The target is YceD, the large ribosomal RNA subunit accumulation protein from Pseudomonadota, possibly a single domain of it. The binder is an antibody Fv with a heavy chain (HC) and a light chain (LC).

Target sequence: MKHEFVARHLPIAAFASAEADLVGDERLARFERLLEETHGLGAETLVSYAAQGAMQTDAAGVDEPWMHLKAEAVLPLTCQRCLGPVDVPVSFERDFRFVATEALAEVEDEESEEDVLVLSKSFNLLELIEDELLMTLPAAPKHDTCPQAVKLQVADPGFEDAPEEKPNPFAVLEQLKKAPK

Starting design: VH: QVQLQESGPGLVKPSETLSLTCTVSGGNMFGHYWSWIRQPPGKGLEWIGYINYKRITNYNPSLKSRVTISVDTAKNQFSLNLNSVTAADTAVYYCARNKVIRLPRRGITLSIGVWGQGTPVTVSS VL: DIVMTQSPLSLPVTPGEPASMSCRSSQSLQNSDGINLLDWYLQKPGQSPQLLIYLASLRFSGVSDRFSGSGSGTNFTLKISRVEAEDVGVYYCMQSFNGTFTFGPGTKVDIK

Here is the predicted structure of the unmutated complex.
């Protein structure tokens, strides 16, 4: 059987049993809640992701679907200091285990290092990616050195901010904790 | 179906380093632990160590000072280096994929579910 | 260090009849959840080992139900309900209690 998996309707059990890989890019515009955080900026930027499936066994000999998921993007957020756009790299890499019922997921998630989710025949991986990226957003994005003088009032970024501003990528990285190497 | 194949030199001189590679086909390395096991001629089995997909290792205490296990996920391979070999290191070397079993509270335990064919290594001048 | 012993070291068998072998550990292999961290492996002549039983009593995928494992703590038993000629080989128990693995010396099963 040819396994062509689709991120919006991912059959988790089949994906895990096949030990499959799913790699893709999606435009930020597809992620409505993330786009609200950028105030509509960066709609054409790509959110890149990779998922890998596997099966593991519990102590009763029952097979459990697992998924390794990572995603990354560079999001134009609002600098808290100057109120202009600042490019913020965001990423996550997490393991998920899938169980049969919500009651099991709630109990086992509290006791597990991995996240525990309810098994689905048609799982929306893009919604999970959006949820996880939203949780990675910094509370107070800011430039290391603002490209303009600090203002005491809100600027209208869509009308006055020319895209000639080039945030320092090193400064943006300092706002994110390094993943362990 | 996952398959494992050992490769490397069959003859190694005393005091040198034994280097073996295991190539994994028919699956990816996510979520798995990967072991090396050896069997001297006419003798029983000795576990050498494992590595997982996150590069966490664990070694047999009797060999720990001489052993390094590494993984290259891009090549679907994991490797064994055993330093300062002697005639006592002559054995058939197996690579294997561990069966991972989740424990009820936290943590895992491992069995050795899928074995390679084994490769004989002789340590001799 | 956990020491593993097996008895008998040599077990002649007759096809069609049952067979039984023992494995002992120098300390309990039962973890805090009551799970016994003991496996059984078979190495047929000229072949790689294969997993038969894990967690003392669970059969690995594809293993005949003629094989059964039992026991707890420090004493474990593997039984073959009806021996077949293809069951010839060396049977190893293995502990995994401390995150390291130690094999027993093996029980060699041969046709009489």
């Amino acid at each position: 059987m040819k396994h062509e998996f689709v991120a919006r309707h991912l059959p988790i059990a089949a994906f895990a049993s096949a030990e499959a890989d799913l790699v893709g890019d999606e435009r930020l515009a597809r992620f409505e809640r993330l786009l609200e955080e950028t105030h509509g900026l960066g709609a054409e930027t790509l959110v890149s992701y990779a998922a890998q499936g596997a099966m593991q066994t519990d102590a009763a000999g029952v097979d459990e679907p697992w998924m390794h998921l990572k995603a990354e993007a560079v999001l134009p957020l609002t600098c808290q200091r100057c109120l202009g756009p600042v490019d913020v790299p965001v990423s996550f890499e997490r393991d998920f285990r899938f169980v049969a019922t919500e009651a099991l997921a709630e109990v086992e998630d509290e006791e597990s290092e991995e996240d525990v989710l309810v098994l689905s025949k048609s799982f929306n991986l893009l919604e999970l990616i959006e949820d996880e990226l939203l949780m990675t957003l910094p509370a107070a994005p800011k430039h290391d050195t603002c490209p303009q003088a600090v203002k005491l009032q809100v600027a209208d970024p869509g009308f006055e901010d020319a895209p000639e501003e080039k945030p320092n990528p090193f400064a943006v990285l300092e706002q994110l904790k390094k993943a362990p190497k | 179906q996952v398959q494992l194949q050992e490769s490397g030199p069959g003859l190694v001189k005393p005091s040198e380093t034994l280097s073996l590679t295991c190539t994994v086909s028919g699956g990816n390395m996510f979520g798995h632990y990967w072991s090396w096991i050896r069997q001297p001629p006419g003798k029983g089995l000795e576990w050498i160590g494992y590595i997982n997909y996150k590069r966490i290792t664990n070694y047999n205490p009797s060999l720990k000072s001489r052993v390094t296990i590494s993984v290259d996920t891009a090549k679907n391979q994991f490797s064994l280096n055993l330093n300062s070999v002697t005639a006592a290191d002559t054995a058939v070397y197996y690579c294997a994929r561990n069966k991972v079993i989740r424990l009820p509270r936290r943590g895992i335990t491992l069995s050795i579910g899928v074995w390679g064919q084994g490769t004989p290594v002789t340590v001799s001048s | 260090d956990i020491v593993m012993t097996q008895s008998p070291l040599s077990l002649p068998v007759t096809p069609g009849e049952p067979a039984s072998m023992s494995c002992r550990s120098s300390q309990s292999l039962q973890n805090s959840d009551g799970i016994n961290l003991l496996d059984w492996y078979l190495q047929k002549p000229g072949q790689s080992p294969q997993l038969l039983i894990y967690l003392a009593s669970l059969r690995f995928s594809g293993v005949s139900d003629r094989f059964s494992g039992s026991g707890s703590g420090t004493n474990f038993t593997l039984k073959i309900s009806r021996v077949e000629a293809e069951d010839v080989g060396v049977y190893y128990c293995m502990q995994s209690f401390n995150g390291t693995f130690t094999f027993g010396p093996g029980t060699k099963v041969d046709i009489k």

Numbering is sequential along each chain, and residues without an HC or LC tag belong to the target. Structures and outcomes alike are computed, so every verdict comes from a prediction rather than an assay.

The starting design sits against the target's strands, mostly through its heavy chain. HC F30 in CDR-H1 rests on a patch that includes A54, W66 and H68, while CDR-H2 reaches D95. CDR-H3 makes backbone hydrogen bonds with T57 and A59, and LC L55 also touches A59. Each candidate is compared with the best design so far, called the template.

HC Y53 in CDR-H2 hydrogen-bonds to D95, so what does the replacement HC Y53R do? Predicted affinity is higher, and this candidate becomes the template. The arginine packs against H68, hydrogen-bonds to it and forms a salt bridge with E93. A long, positive side chain probably suits this acidic neighborhood.

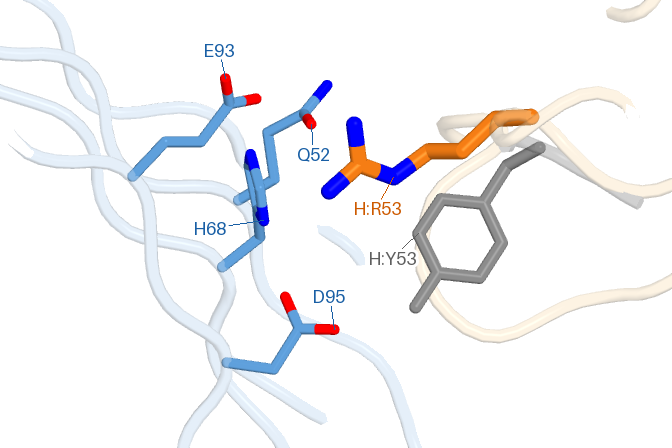
HC Y53R near target H68, E93 and D95, with the old side chain gray, the new one orange and target residues blue. The close-ups each come from a single predicted structure, whose polar contacts are dashed; the text follows the consensus of the predictions, so the two can differ.

HC N28 in CDR-H1 hydrogen-bonds to the backbone of E19 and G53, and HC R53 holds H68 and E93. How do HC N28S and HC R53H fare together? By the model, the candidate is far less likely to bind, and no reliable pose emerges. Both side chains are shorter and may fall short of their partners, but neither can be singled out.

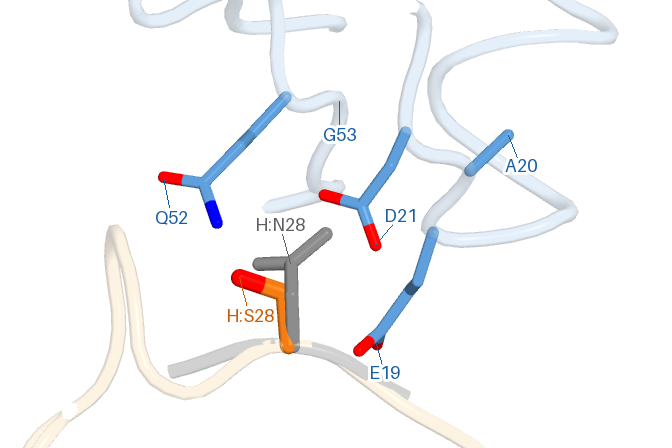
HC N28S, laid onto the earlier design's pose, near target E19, D21, Q52 and G53.

What if HC R53D alone replaces the arginine contacting H68 and E93? Predicted affinity is much lower, and the model cannot place the antibody with confidence. Aspartate likely brings negative charge too close to E93 and D95.

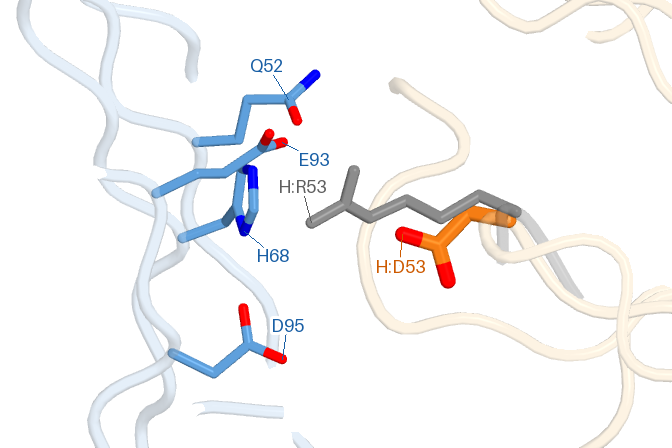
HC R53D, laid onto the earlier design's pose, near target H68, E93 and D95.

In CDR-L2, LC L55 leans on A59. What comes of LC L55R? Binding becomes far less likely in the model, again without a dependable pose. A long, charged group may be hard to accommodate against alanine's methyl.

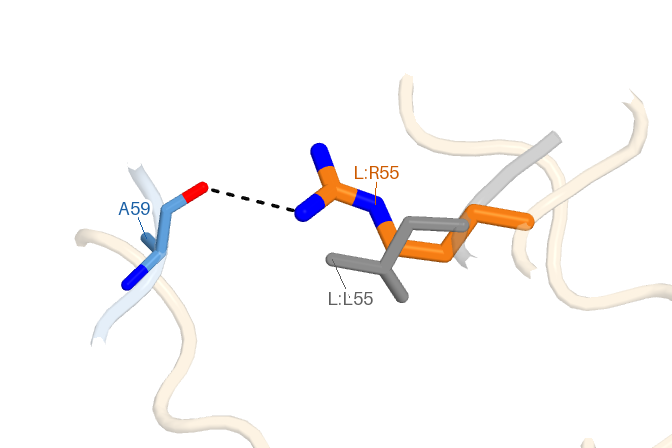
LC L55R beside target A59.

How does LC L55S do in place of that leucine on A59? Its predicted affinity is lower. Serine makes no lasting contact, and LC L58 loses its touch on A60 as well. It is probably too small and polar to cover this spot.

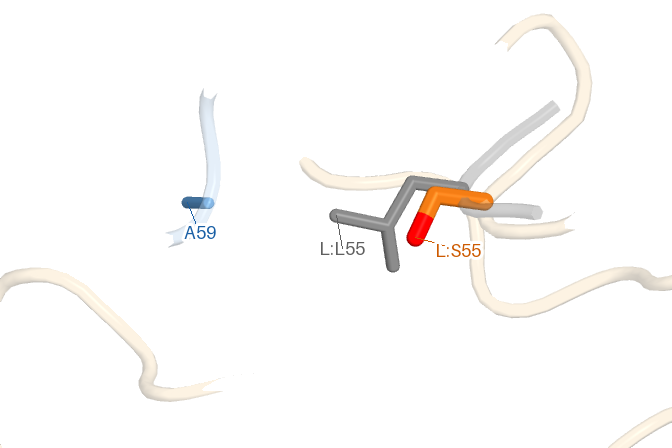
LC L55S beside target A59.

What happens when HC N28F replaces the asparagine bonded to the E19 and G53 backbone? Predicted affinity is about the same, so the template stays. The ring packs on D21 and Q52, while HC F30 loses Q52. New packing seems to roughly offset what is given up.

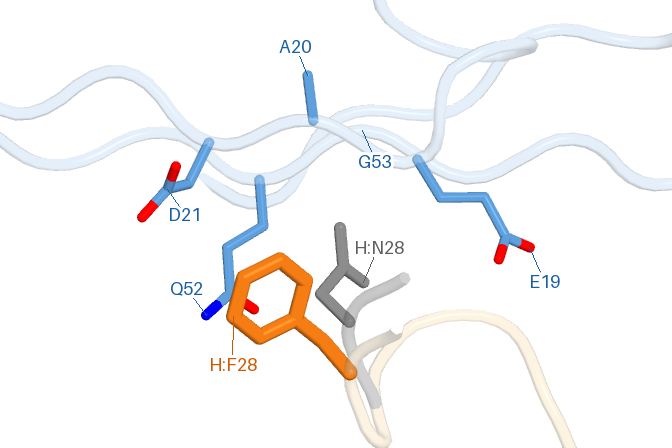
HC N28F among target E19, D21, Q52 and G53.

HC F30 covers Q52, G53, A54, W66, M67, H68 and D95, while HC V100 in CDR-H3 packs on Q56 and pairs with the T57 backbone. What follows from HC F30Y with HC V100I? The model finds this candidate much less likely to bind. Yet both residues keep their contacts, and tyrosine adds hydrogen bonds to D95 and the M67 and H68 backbone. Small losses elsewhere hardly explain the drop, and either replacement could be responsible.

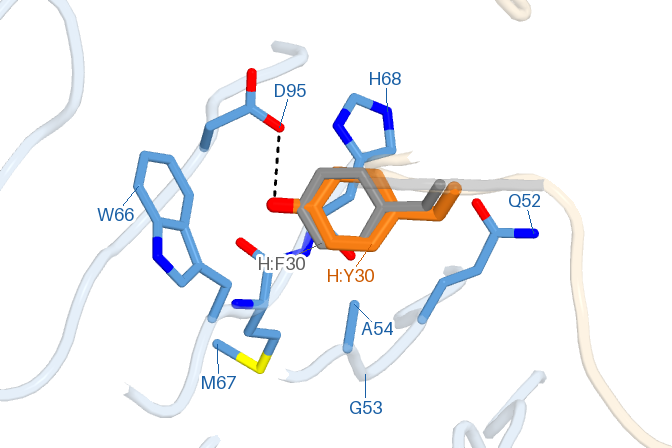
HC F30Y among target A54, W66, M67, H68 and D95.

What about HC F30E on that same patch, joined by LC Y54N at a framework tyrosine that only grazes T57 and G61? Predicted affinity falls steeply, with no trustworthy pose. Trading a well-packed ring for a negative charge near D95 is a plausible cause, though the light-chain replacement may contribute.

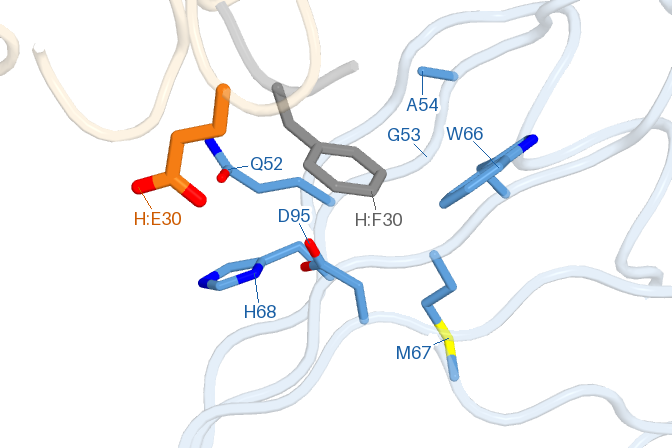
HC F30E, laid onto the earlier design's pose, near target W66, H68 and D95.

Back at the leucine touching A59, what does LC L55M bring? The candidate is about as likely to bind, by the model, and is not carried forward. Methionine still packs on A59, suggesting that a similarly sized hydrophobic side chain can do the job.

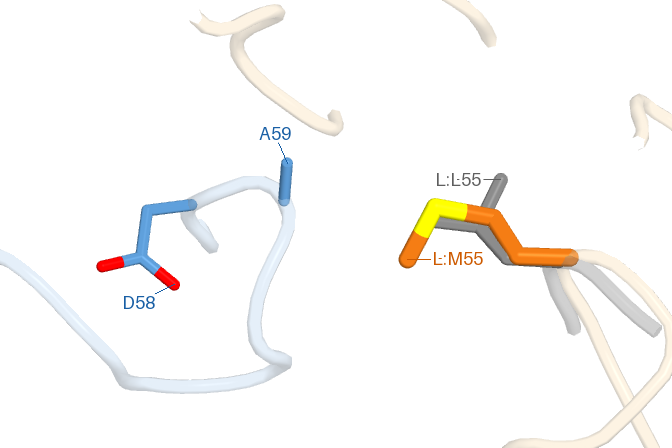
LC L55M beside target D58 and A59.

HC H32 in CDR-H1 both packs on E19 and hydrogen-bonds to it. How does HC H32F compare? Predicted affinity is higher, making this the new template. Phenylalanine keeps the packing without the hydrogen bond. The position may prefer a nonpolar ring, although no new contact accounts for the gain.

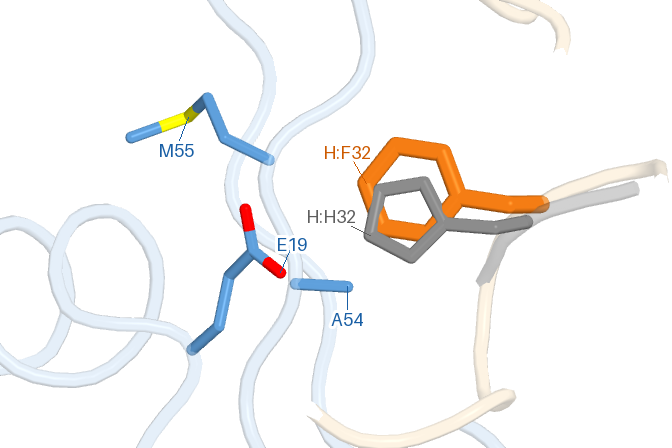
HC H32F near target E19, A54 and M55.

Next door, HC G31 offers only a backbone hydrogen bond to Q56. What is the effect of HC G31L? The model rates binding more likely, and the replacement is kept. Leucine preserves that bond and packs on A54, W66, M67, H68 and D95. It takes over A54 and W66 from HC F30, while HC F32 now reaches A54. The leucine probably fills space that glycine left open.

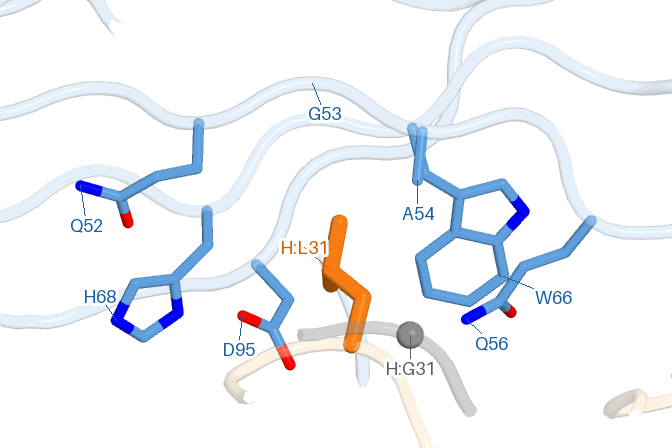
HC G31L among target A54, Q56, W66, H68 and D95.

HC R106 in CDR-H3 has no stable target contact in this template. What does HC R106K do? Predicted affinity is essentially unchanged, and arginine stays. Lysine finds no steady partner either, as might be expected of a like-charged swap at the interface's edge.

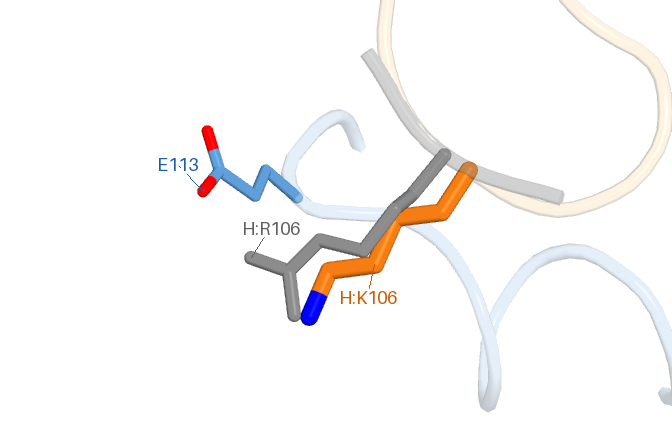
HC R106K near target E113.

HC F32 now packs on A54. Where does HC F32R lead? Predicted affinity is lower. Arginine gains a salt bridge with E19 and a hydrogen bond to the M55 backbone, but HC L31 loses A54, M67 and its bond to Q56. The new polar contacts apparently do not repay the disturbance next door.

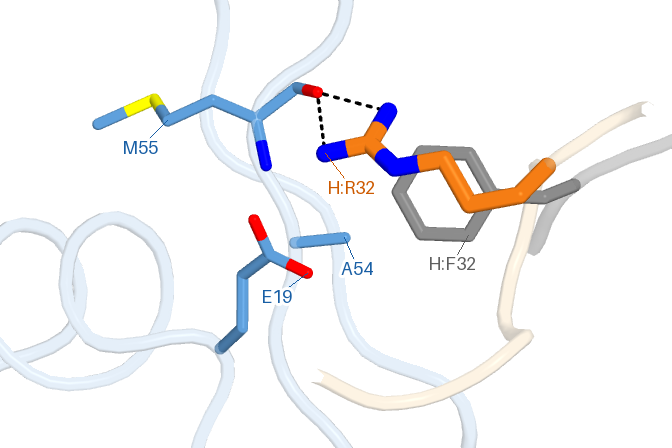
HC F32R near target E19, A54 and M55.

With LC L55 still resting on A59, how does LC L55A fare? By the model, it is less likely to bind. Alanine loses the contact, though LC I35 picks up A59. Since serine also falls short and methionine does not, the position seems to need hydrophobic reach.

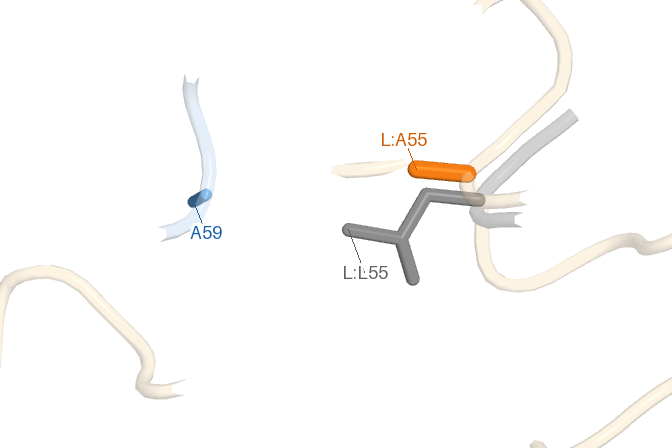
LC L55A beside target A59.

HC R102 in CDR-H3 pairs with the T57 and A59 backbone, forms a salt bridge with E64 and packs on D58 and R97, despite sharing the latter's charge. What does HC R102L change? Predicted affinity goes down. Leucine keeps the backbone bonds and packs on D58 and W66, but the salt bridge disappears, as do the contacts of HC P104 with A59 and LC L58 with A60. These losses likely outweigh any relief from repulsion.

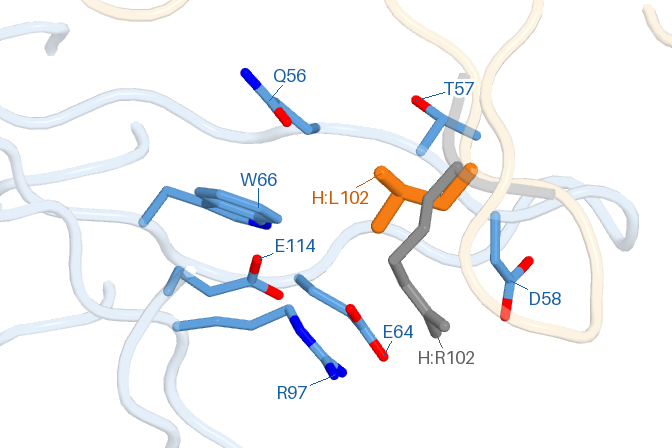
HC R102L among target T57, D58, E64, W66 and R97.

HC R53 now packs on H68 and forms salt bridges with E93 and D95, while HC I101 in CDR-H3 just brushes T57, D58 and A59. What results from HC R53Y with HC I101V? Predicted affinity is higher, and both are kept. Tyrosine packs on H68 and D95 and hydrogen-bonds to D95, HC K54 regains its salt bridge with D95, and valine remains peripheral. Arginine outdid tyrosine earlier, so the altered CDR-H1 may have shifted the preference, or valine may supply the gain. The pair cannot tell us which.

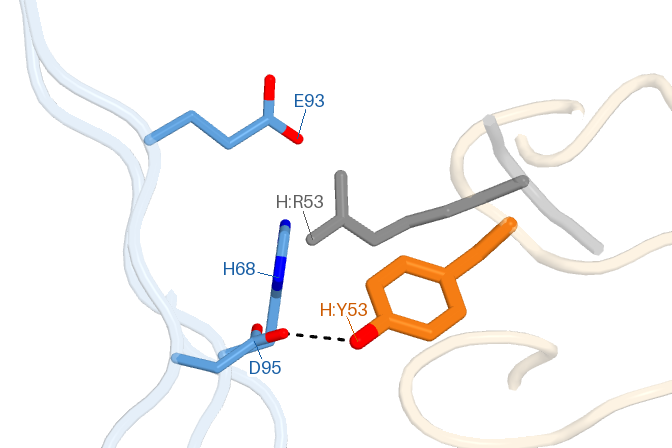
HC R53Y near target H68, E93 and D95.

That candidate is the best overall, with a confidently modelled interface and much higher predicted affinity than the start. It carries HC G31L, HC H32F and HC I101V, with HC Y53 restored.

Final design: VH: QVQLQESGPGLVKPSETLSLTCTVSGGNMFLFYWSWIRQPPGKGLEWIGYINYKRITNYNPSLKSRVTISVDTAKNQFSLNLNSVTAADTAVYYCARNKVVRLPRRGITLSIGVWGQGTPVTVSS VL: DIVMTQSPLSLPVTPGEPASMSCRSSQSLQNSDGINLLDWYLQKPGQSPQLLIYLASLRFSGVSDRFSGSGSGTNFTLKISRVEAEDVGVYYCMQSFNGTFTFGPGTKVDIK

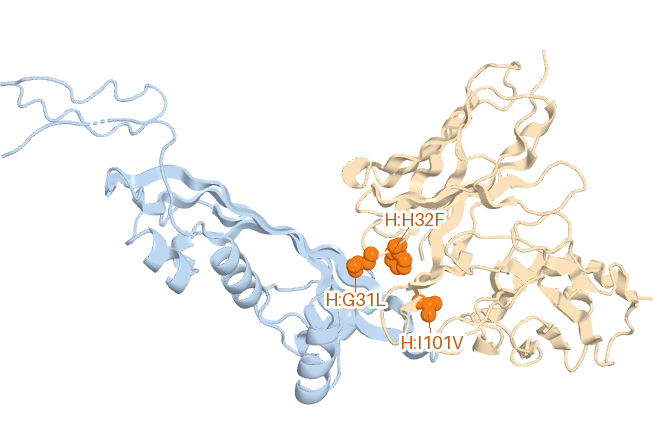
The final complex, with the target pale blue, the binder pale orange and side chains that differ from the start as orange spheres.

For this target, the predictions favor a hydrophobic CDR-H1, with HC L31 on the patch around A54, W66 and H68, flanked by HC F30 and HC F32. At HC position 53 they favor arginine or tyrosine, depending on context, since both can donate a hydrogen bond and reach H68. CDR-H3 pairs with the T57 and A59 backbone throughout the successful templates, and positive side chains meet the target's acids: HC K54 at D95, HC R97 at E19 and HC R102 at E64. LC position 55 needs leucine or methionine against A59, while HC positions 28 and 106 tolerate some change.

The predictions disfavor negative charge near E93 and D95, small or charged residues at LC position 55, arginine at HC position 32 and leucine at HC position 102. Both candidates that alter HC F30 fare poorly, though each carries a second replacement. Extra hydrogen bonds or salt bridges alone do not ensure higher predicted affinity, so check what happens to the neighboring packing.